# A minibinder for an arginine-rich face of a DinB family protein

This site on a DinB family protein is a helical surface crowded with arginines, interspersed with a tryptophan, threonines and a few acids. A binder must accommodate all that positive charge while paying to strip water from whatever it covers. Every structure and binding effect here was computed, not measured, and may be mistaken.

Target sequence: MTRAEQRLNSNHGRLVRAARAVPERLRNVPMPGWGWTPRDLLAHVAVWQEEALRHLAEPDAPWPARPEVDAWNATALRMLRHLTWDEVLARLEANHAGLRGHLDMDPPRWFGACTYWHYTEHTRALLTFLRAFDQSVTTTVAPIAAQS

Starting binder sequence: MFTEEELKNMSIEELFDLAESILKILKKKSKDSGTYDEEIEDAIDSVRDFLEVLLAEEDGEVDPETFLSIISDDDAADFFDFAR

The predicted pose of the binder on its target:
Amino acid sequence: MTRAEQRLNSNHGRLVRAARAVPERLRNVPMPGWGWTPRDLLAHVAVWQEEALRHLAEPDAPWPARPEVDAWNATALRMLRHLTWDEVLARLEANHAGLRGHLDMDPPRWFGACTYWHYTEHTRALLTFLRAFDQSVTTTVAPIAAQS
Amino acid sequence: MFTEEELKNMSIEELFDLAESILKILKKKSKDSGTYDEEIEDAIDSVRDFLEVLLAEEDGEVDPETFLSIISDDDAADFFDFAR
Repeated sequence: MTRAEQRLNSNHGRLVRAARAVPERLRNVPMPGWGWTPRDLLAHVAVWQEEALRHLAEPDAPWPARPEVDAWNATALRMLRHLTWDEVLARLEANHAGLRGHLDMDPPRWFGACTYWHYTEHTRALLTFLRAFDQSVTTTVAPIAAQS
Repeated sequence: MFTEEELKNMSIEELFDLAESILKILKKKSKDSGTYDEEIEDAIDSVRDFLEVLLAEEDGEVDPETFLSIISDDDAADFFDFAR
């Protein structure tokens, strides 16, 4: 298994483990400082996995323009508003299986940005949210989120 | 500016907060510039790599001595200085 493949699998696995640790009552509660719920965050990750798959299949496909990326993300997320938690997780798993078949030894920057780096950033967000829950029994974010 | 000594004395939570703040600044610079800047993009990649290491340490997959060796790397210190 290549370093890139190990990295993809490890970071995806870490994200899914963090996601599965989210109690049902918190899955649709906006995370302080984010404006997104854990479900929204996972759906957002799935969107970018799918963009990676699209660009692997069609290397010349356009990317969202940098000034418009936030609006593009919001639109993509709205299109997935009706997916349940389980449907989002199933989508993440299916997308990951597809990505595993396409790894190069040294994938381009955009691949990491859509996948393993993206998994890392959002895993951190979920773990911070879960840690605040364990310490306070509320969904109110501890001082860490006040810094973001 | 953060020295290597300062980085070694920070808690893992402080390192997360710092790295996430730097990443936010760099992403904003990248988005606002309107042009592609390889130096900014390389710095973003380096911070992302560092966050990956921090997460592995927090998850218990990296022992403390290996972690300290990684944060003492000149490249890690450089991207913190660059973002200032």

The 84-residue minibinder faced the site with helices 2 and 3. Each round made substitutions in the parent, the best binder up to that point, and was judged against it.

## Round 1: Glu20→Pro + Leu55→Ile + Glu58→Asp

Predicted binding was weaker, and the parent stayed. Pro20 touched target Arg124 but could not keep the glutamate's salt bridge, and proline tends to strain a helix. The shorter Asp58 lost its bridges to target Arg124 and Arg131. Ile55 kept leucine's packing against target Arg14, Thr120 and Thr123 and added Arg124, so lost charge pairing or helix strain seemed the likelier cause.

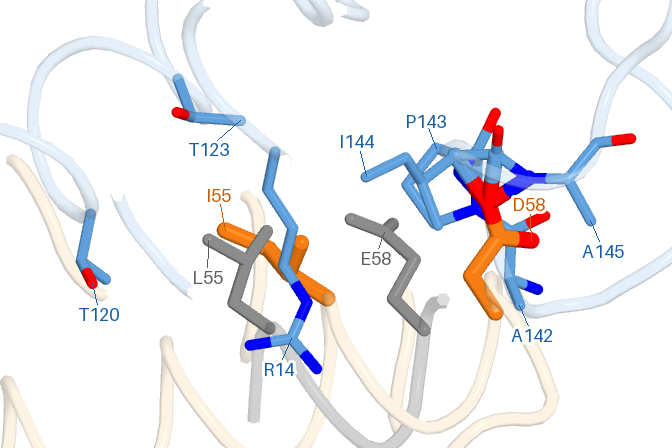
Leu55→Ile and Glu58→Asp near target Arg14, Thr120 and Thr123, with old side chains gray, new ones orange and target residues blue. Each close-up shows one of several predicted models, with close polar atoms joined by dashes; the discussion ignores those that don't recur across predictions.

## Round 2: Tyr36→Gln + Glu41→Lys + Glu52→Trp

The modelled interface deteriorated sharply, with no reliable placement of the binder. In the parent, Tyr36 hydrogen-bonded to target Arg109, Glu41 paired with Arg66, and Glu52 engaged Arg7 and Asn11. A reversed charge and a bulky ring in a polar spot could each have been responsible. Nothing was kept.

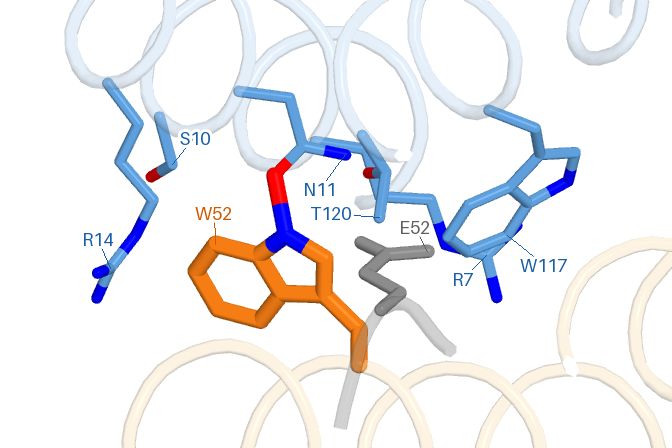
Glu52→Trp with target Arg7, Asn11 and Trp117.

## Round 3: Glu20→Asp + Asp42→Asn + Leu55→Val

This set was expected to hurt and was dropped. Asp20 still paired with target Arg124, but neutral Asn42 gave up the salt bridge to Arg109, and the smaller Val55 no longer reached Thr123. The binder's Arg48 also came close to target Arg109, a potentially repulsive pairing.

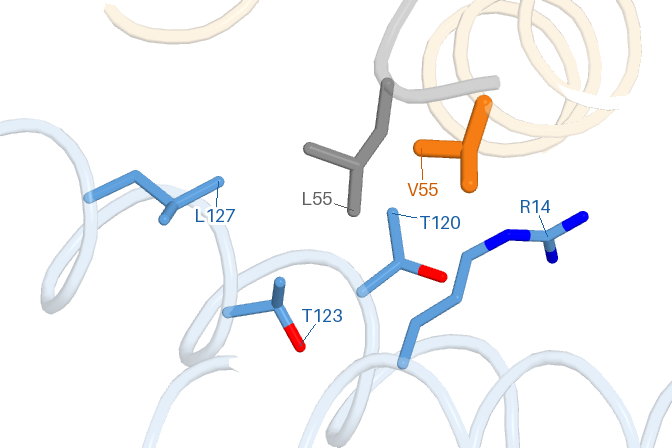
Leu55→Val with target Arg14, Thr120 and Thr123.

## Round 4: Phe16→Leu

This single substitution gave a predicted gain and became the parent. Leucine packed against target Arg124, as phenylalanine had. Elsewhere, the binder's Ser30 gained a backbone hydrogen bond with target Arg66, while Glu58 lost its bridge to Arg131. The smaller side chain may have let the helix settle better, though the contacts offered no clear explanation.

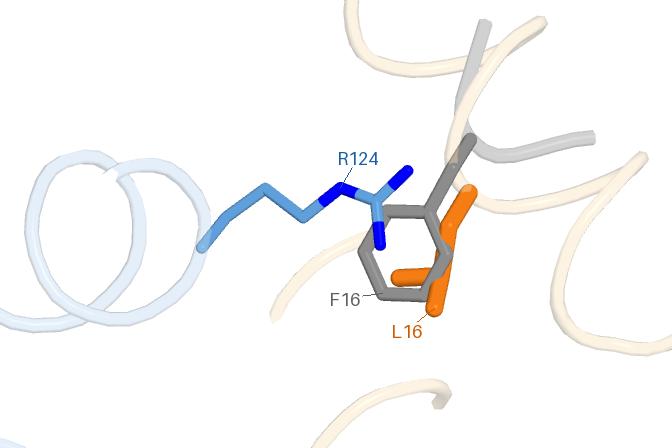
Phe16→Leu beside target Arg124.

## Round 5: Glu13→Ile + Leu16→Val + Glu41→Gln

A large predicted loss ruled this variant out. Val16 still met target Arg124, but Ile13 abandoned the salt bridges to Arg124 and Arg131, and Gln41 exchanged a bridge to Arg66 for packing on Arg109. The binder's Glu38 also lost its bridge to Arg109. Removing acids at both ends of the interface probably cost the most.

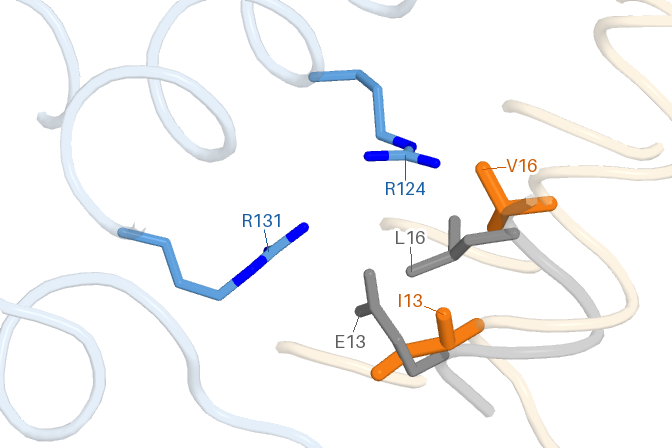
Glu13→Ile and Leu16→Val with target Arg124 and Arg131.

## Round 6: Lys27→His + Glu52→Met + Leu55→Ala

Predicted binding was far weaker, and the variant, which found no dependable position, was discarded. Lys27 had paired with target Glu121, a role that mostly neutral histidine fills poorly. Methionine lacked the charge that Glu52 offered target Arg7, and alanine removed most of the side chain covering Arg14, Thr120 and Thr123.

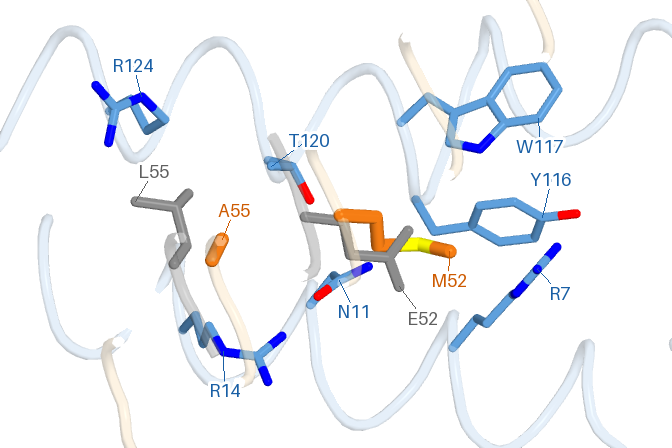
Glu52→Met and Leu55→Ala with target Arg7, Asn11, Arg14 and Thr120.

## Round 7: Leu23→Arg + Asp42→Gln + Glu52→Ser

The modelled interface deteriorated severely, leaving the binding geometry uncertain and the parent in place. Leu23 had packed on target Glu121, while Asp42 and Glu52 had paired with Arg109 and Arg7. Adding an arginine and removing these acids plausibly eroded the attraction to a positive surface.

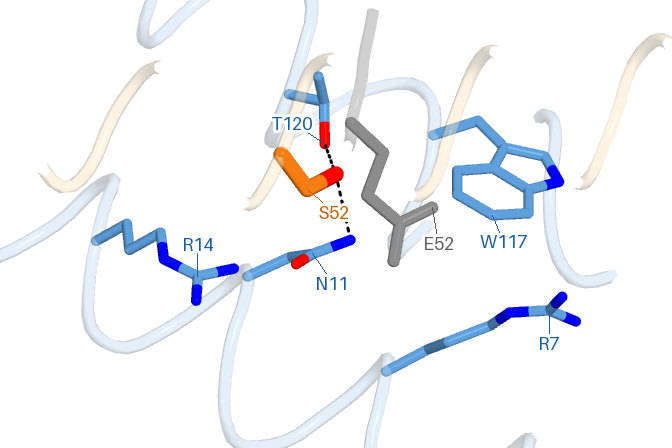
Glu52→Ser with target Arg7 and Asn11.

## Round 8: Thr35→Glu + Tyr36→Pro + Glu58→Gln

Predicted binding was stronger, and all three substitutions were carried forward. Glu35 made no lasting contact where threonine had grazed target Arg66. Pro36 gave up the hydrogen bond to Arg109 and only brushed Arg66. Position 58, by now without salt bridges, skimmed target Leu127 before and after. The contacts did not explain the gain, although proline may have stiffened the loop.

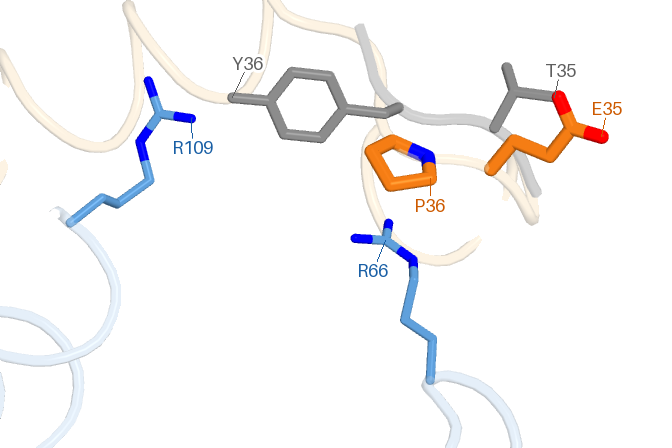
Thr35→Glu and Tyr36→Pro with target Arg66 and Arg109.

## Round 9: Leu55→Gln

On its own, this substitution was expected to hurt badly, so leucine stayed. Glutamine still packed on target Thr120 and Thr123 and even hydrogen-bonded to the Thr120 backbone, but lost Arg14. The new bond apparently could not repay the cost of desolvating an amide and losing nonpolar packing.

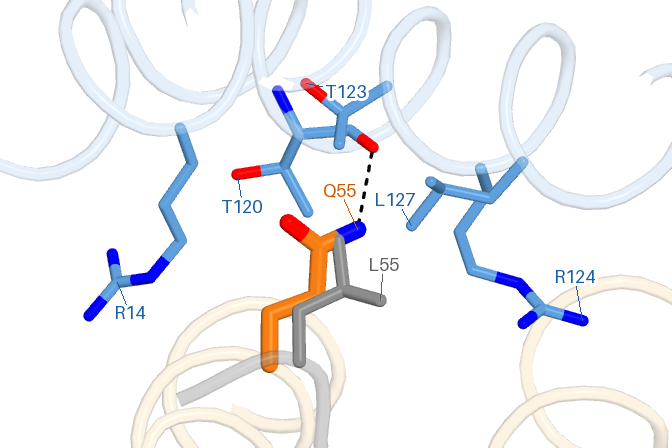
Leu55→Gln with target Arg14, Thr120 and Thr123.

## Round 10: Lys29→Ala + Glu41→Asp + Leu55→Gln

The result was a steep predicted loss, and the parent stood. Position 29 made no steady contact in either form. Asp41 lost the bridge to target Arg66, and the binder's Glu38 lost its bridge to Arg109. Here Gln55 packed on target Arg14 but left both threonines. Given round 9, it could have accounted for the loss alone.

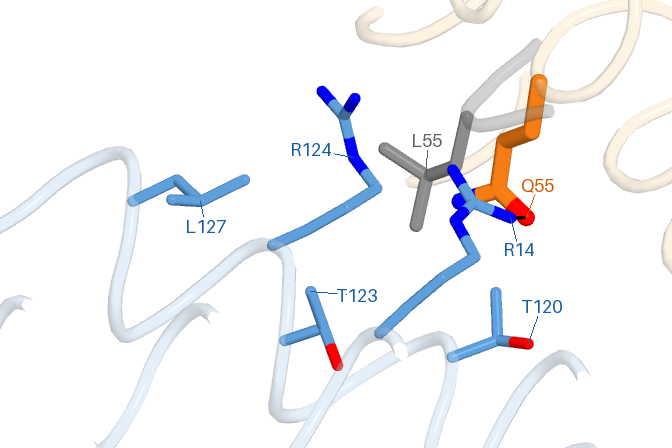
Leu55→Gln with target Arg14, Thr120, Thr123 and Arg124.

## Round 11: Glu41→Asp + Leu55→Val + Glu61→Pro

The modelled interface deteriorated, and the set was not retained. Asp41 preserved the bridge to target Arg66. Val55, however, reached the threonines without Arg14, and Pro61 lost both a salt bridge to Arg14 and a hydrogen bond to Ser10. Withdrawing packing and charge from the same target arginine was a plausible cause.

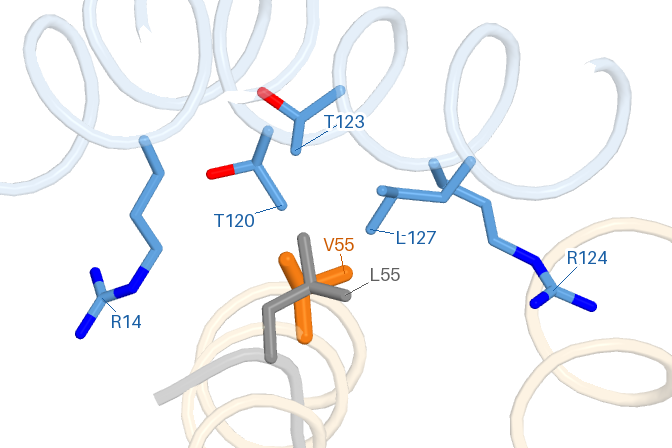
Leu55→Val with target Arg14, Thr120 and Thr123.

## Round 12: Leu16→Ile + Arg48→Gln + Leu55→Asn

Predicted binding weakened greatly, with no trustworthy arrangement of the complex, and the variant was set aside. Leu16 had rested on target Arg124. Arg48 had packed on Trp117 and paired with Glu121, a salt bridge glutamine cannot make. Asn55 again put an amide on leucine's patch, though its share of the loss was not isolated.

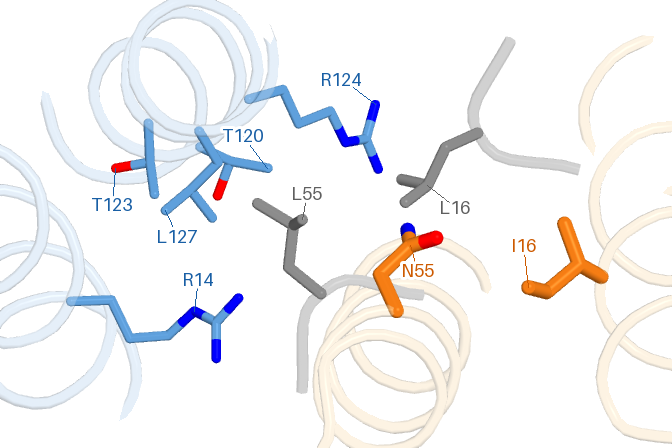
Leu55→Asn and Leu16→Ile with target Arg14, Thr120, Thr123 and Arg124.

## Round 13: Glu20→Met + Glu41→Asp + Phe67→Val

The modelled interface improved, making this the new parent. Met20 replaced a salt bridge to target Arg124 with packing, a reasonable exchange because arginine has a nonpolar stem and the binder's Glu13 already supplied a countercharge. Asp41 kept its bridge to target Arg66, and position 67 stayed off the interface. The binder's Lys31 gained packing on target Val69, while Ser30's backbone bond to Arg66 and Glu61's bond to Ser10 were lost. No single substitution could be credited.

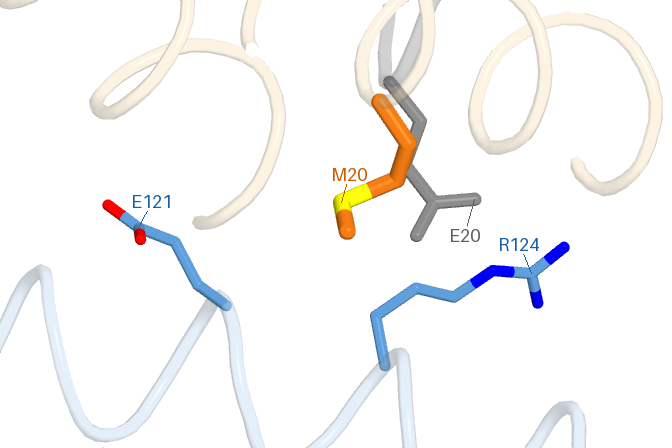
Glu20→Met with target Glu121 and Arg124.

## Round 14: Leu16→Ala + Ile25→Ser + Pro64→Ala

Predicted binding was essentially unchanged, so the parent remained. Positions 25 and 64 made no steady target contact before or after. Even alanine at 16 touched target Arg124, and the binder's Leu51 newly packed on Thr120, Glu121 and Arg124, perhaps offsetting the lost bulk. Lys31 slipped off target Val69.

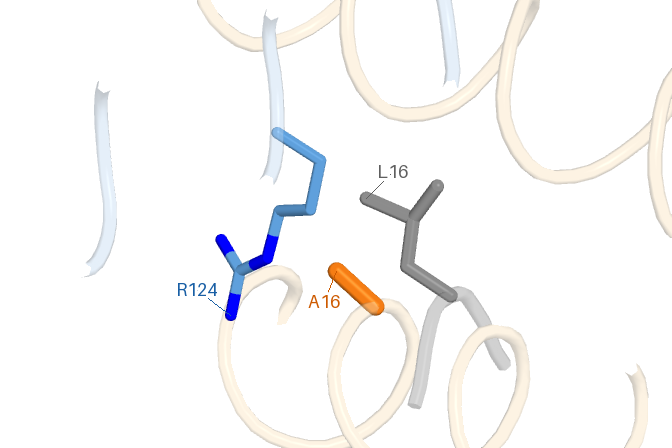
Leu16→Ala beside target Arg124.

## Round 15: Glu38→Asp + Asp41→Phe + Asp59→Thr

These substitutions brought a heavy predicted loss and were rejected. The shorter Asp38 lost its bridge to target Arg109. Phe41 packed on Arg109 instead of pairing with Arg66, and Thr59 touched Arg14 without aspartate's bridges to Arg14 and Arg17. The binder's Lys31 also parted from target Asp70. Packing apparently could not replace such widespread charge pairing.

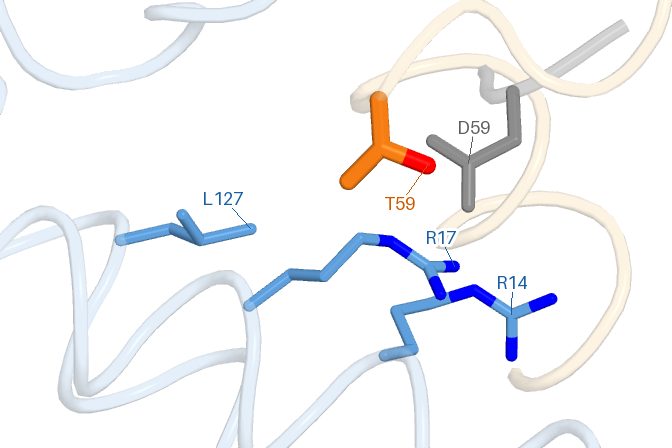
Asp59→Thr with target Arg14 and Arg17.

## Round 16: Glu13→Tyr + Gly34→Trp + Asp59→Ser

This combination was expected to hurt greatly and gave no credible binding orientation, so the parent was kept. Glu13 had paired with target Arg124 and Arg131, and Asp59 with Arg14 and Arg17; neither replacement carried a charge. Tryptophan may also have crowded the loop where Gly34 had just grazed target Pro67.

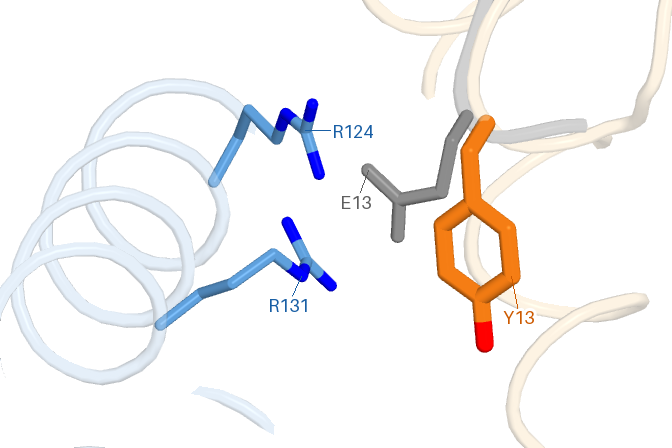
Glu13→Tyr, with the variant superimposed on the parent's pose, near target Arg124 and Arg131.

## The resulting design

The best design came from round 13. It carried Phe16→Leu + Glu20→Met + Thr35→Glu + Tyr36→Pro + Glu41→Asp + Glu58→Gln + Phe67→Val. Its predicted binding was much stronger than the starting binder's, and its interface was modelled with confidence.

Final binder sequence: MFTEEELKNMSIEELLDLAMSILKILKKKSKDSGEPDEEIDDAIDSVRDFLEVLLAEQDGEVDPETVLSIISDDDAADFFDFAR

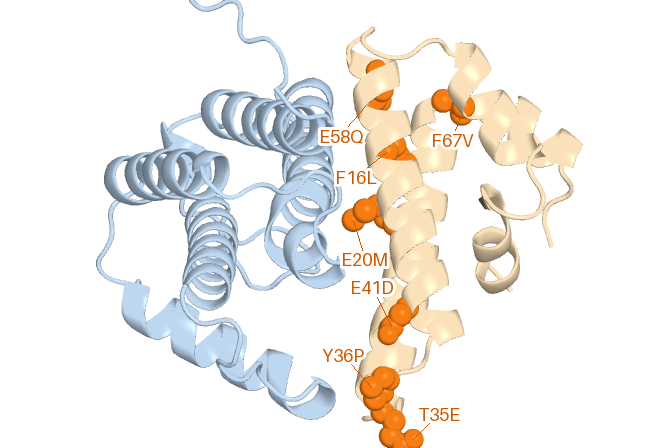
The whole final complex, with the target pale blue, the binder pale orange and side chains differing from the start as orange spheres.

## What this target wants from a binder

The predictions favored acids spread across the target's arginines: binder Glu13 for Arg124 and Arg131, Asp17 for Arg124, Asp41 for Arg66, Glu38, Asp42 and Asp45 for Arg109, Asp49 and Glu52 for Arg7, Asp59 for Arg14 and Arg17, and Glu61 for Arg14. Every variant that replaced Glu13, Asp42, Glu52 or Asp59, or removed the acid at 41, fared worse, though always alongside other substitutions. Positive charge belonged opposite the target's acids, with binder Lys27 and Arg48 facing Glu121 and Lys31 facing Asp70. Binder Asp45, Arg48 and Asp49 also packed around target Trp117.

Among nonpolar positions, the clearest preference was for leucine at binder position 55, spanning target Arg14, Thr120 and Thr123. Glutamine alone caused a large predicted loss there, and no variant with another replacement matched its parent. Beside target Arg124, leucine was favored over phenylalanine at binder position 16, alanine was tolerated in one combination, and methionine suited position 20. Binder Tyr36 and Glu58 were replaceable.

The predictions argued against stripping several acids at once, adding positive charge opposite the arginines, and trading the packing at position 55 for a hydrogen bond.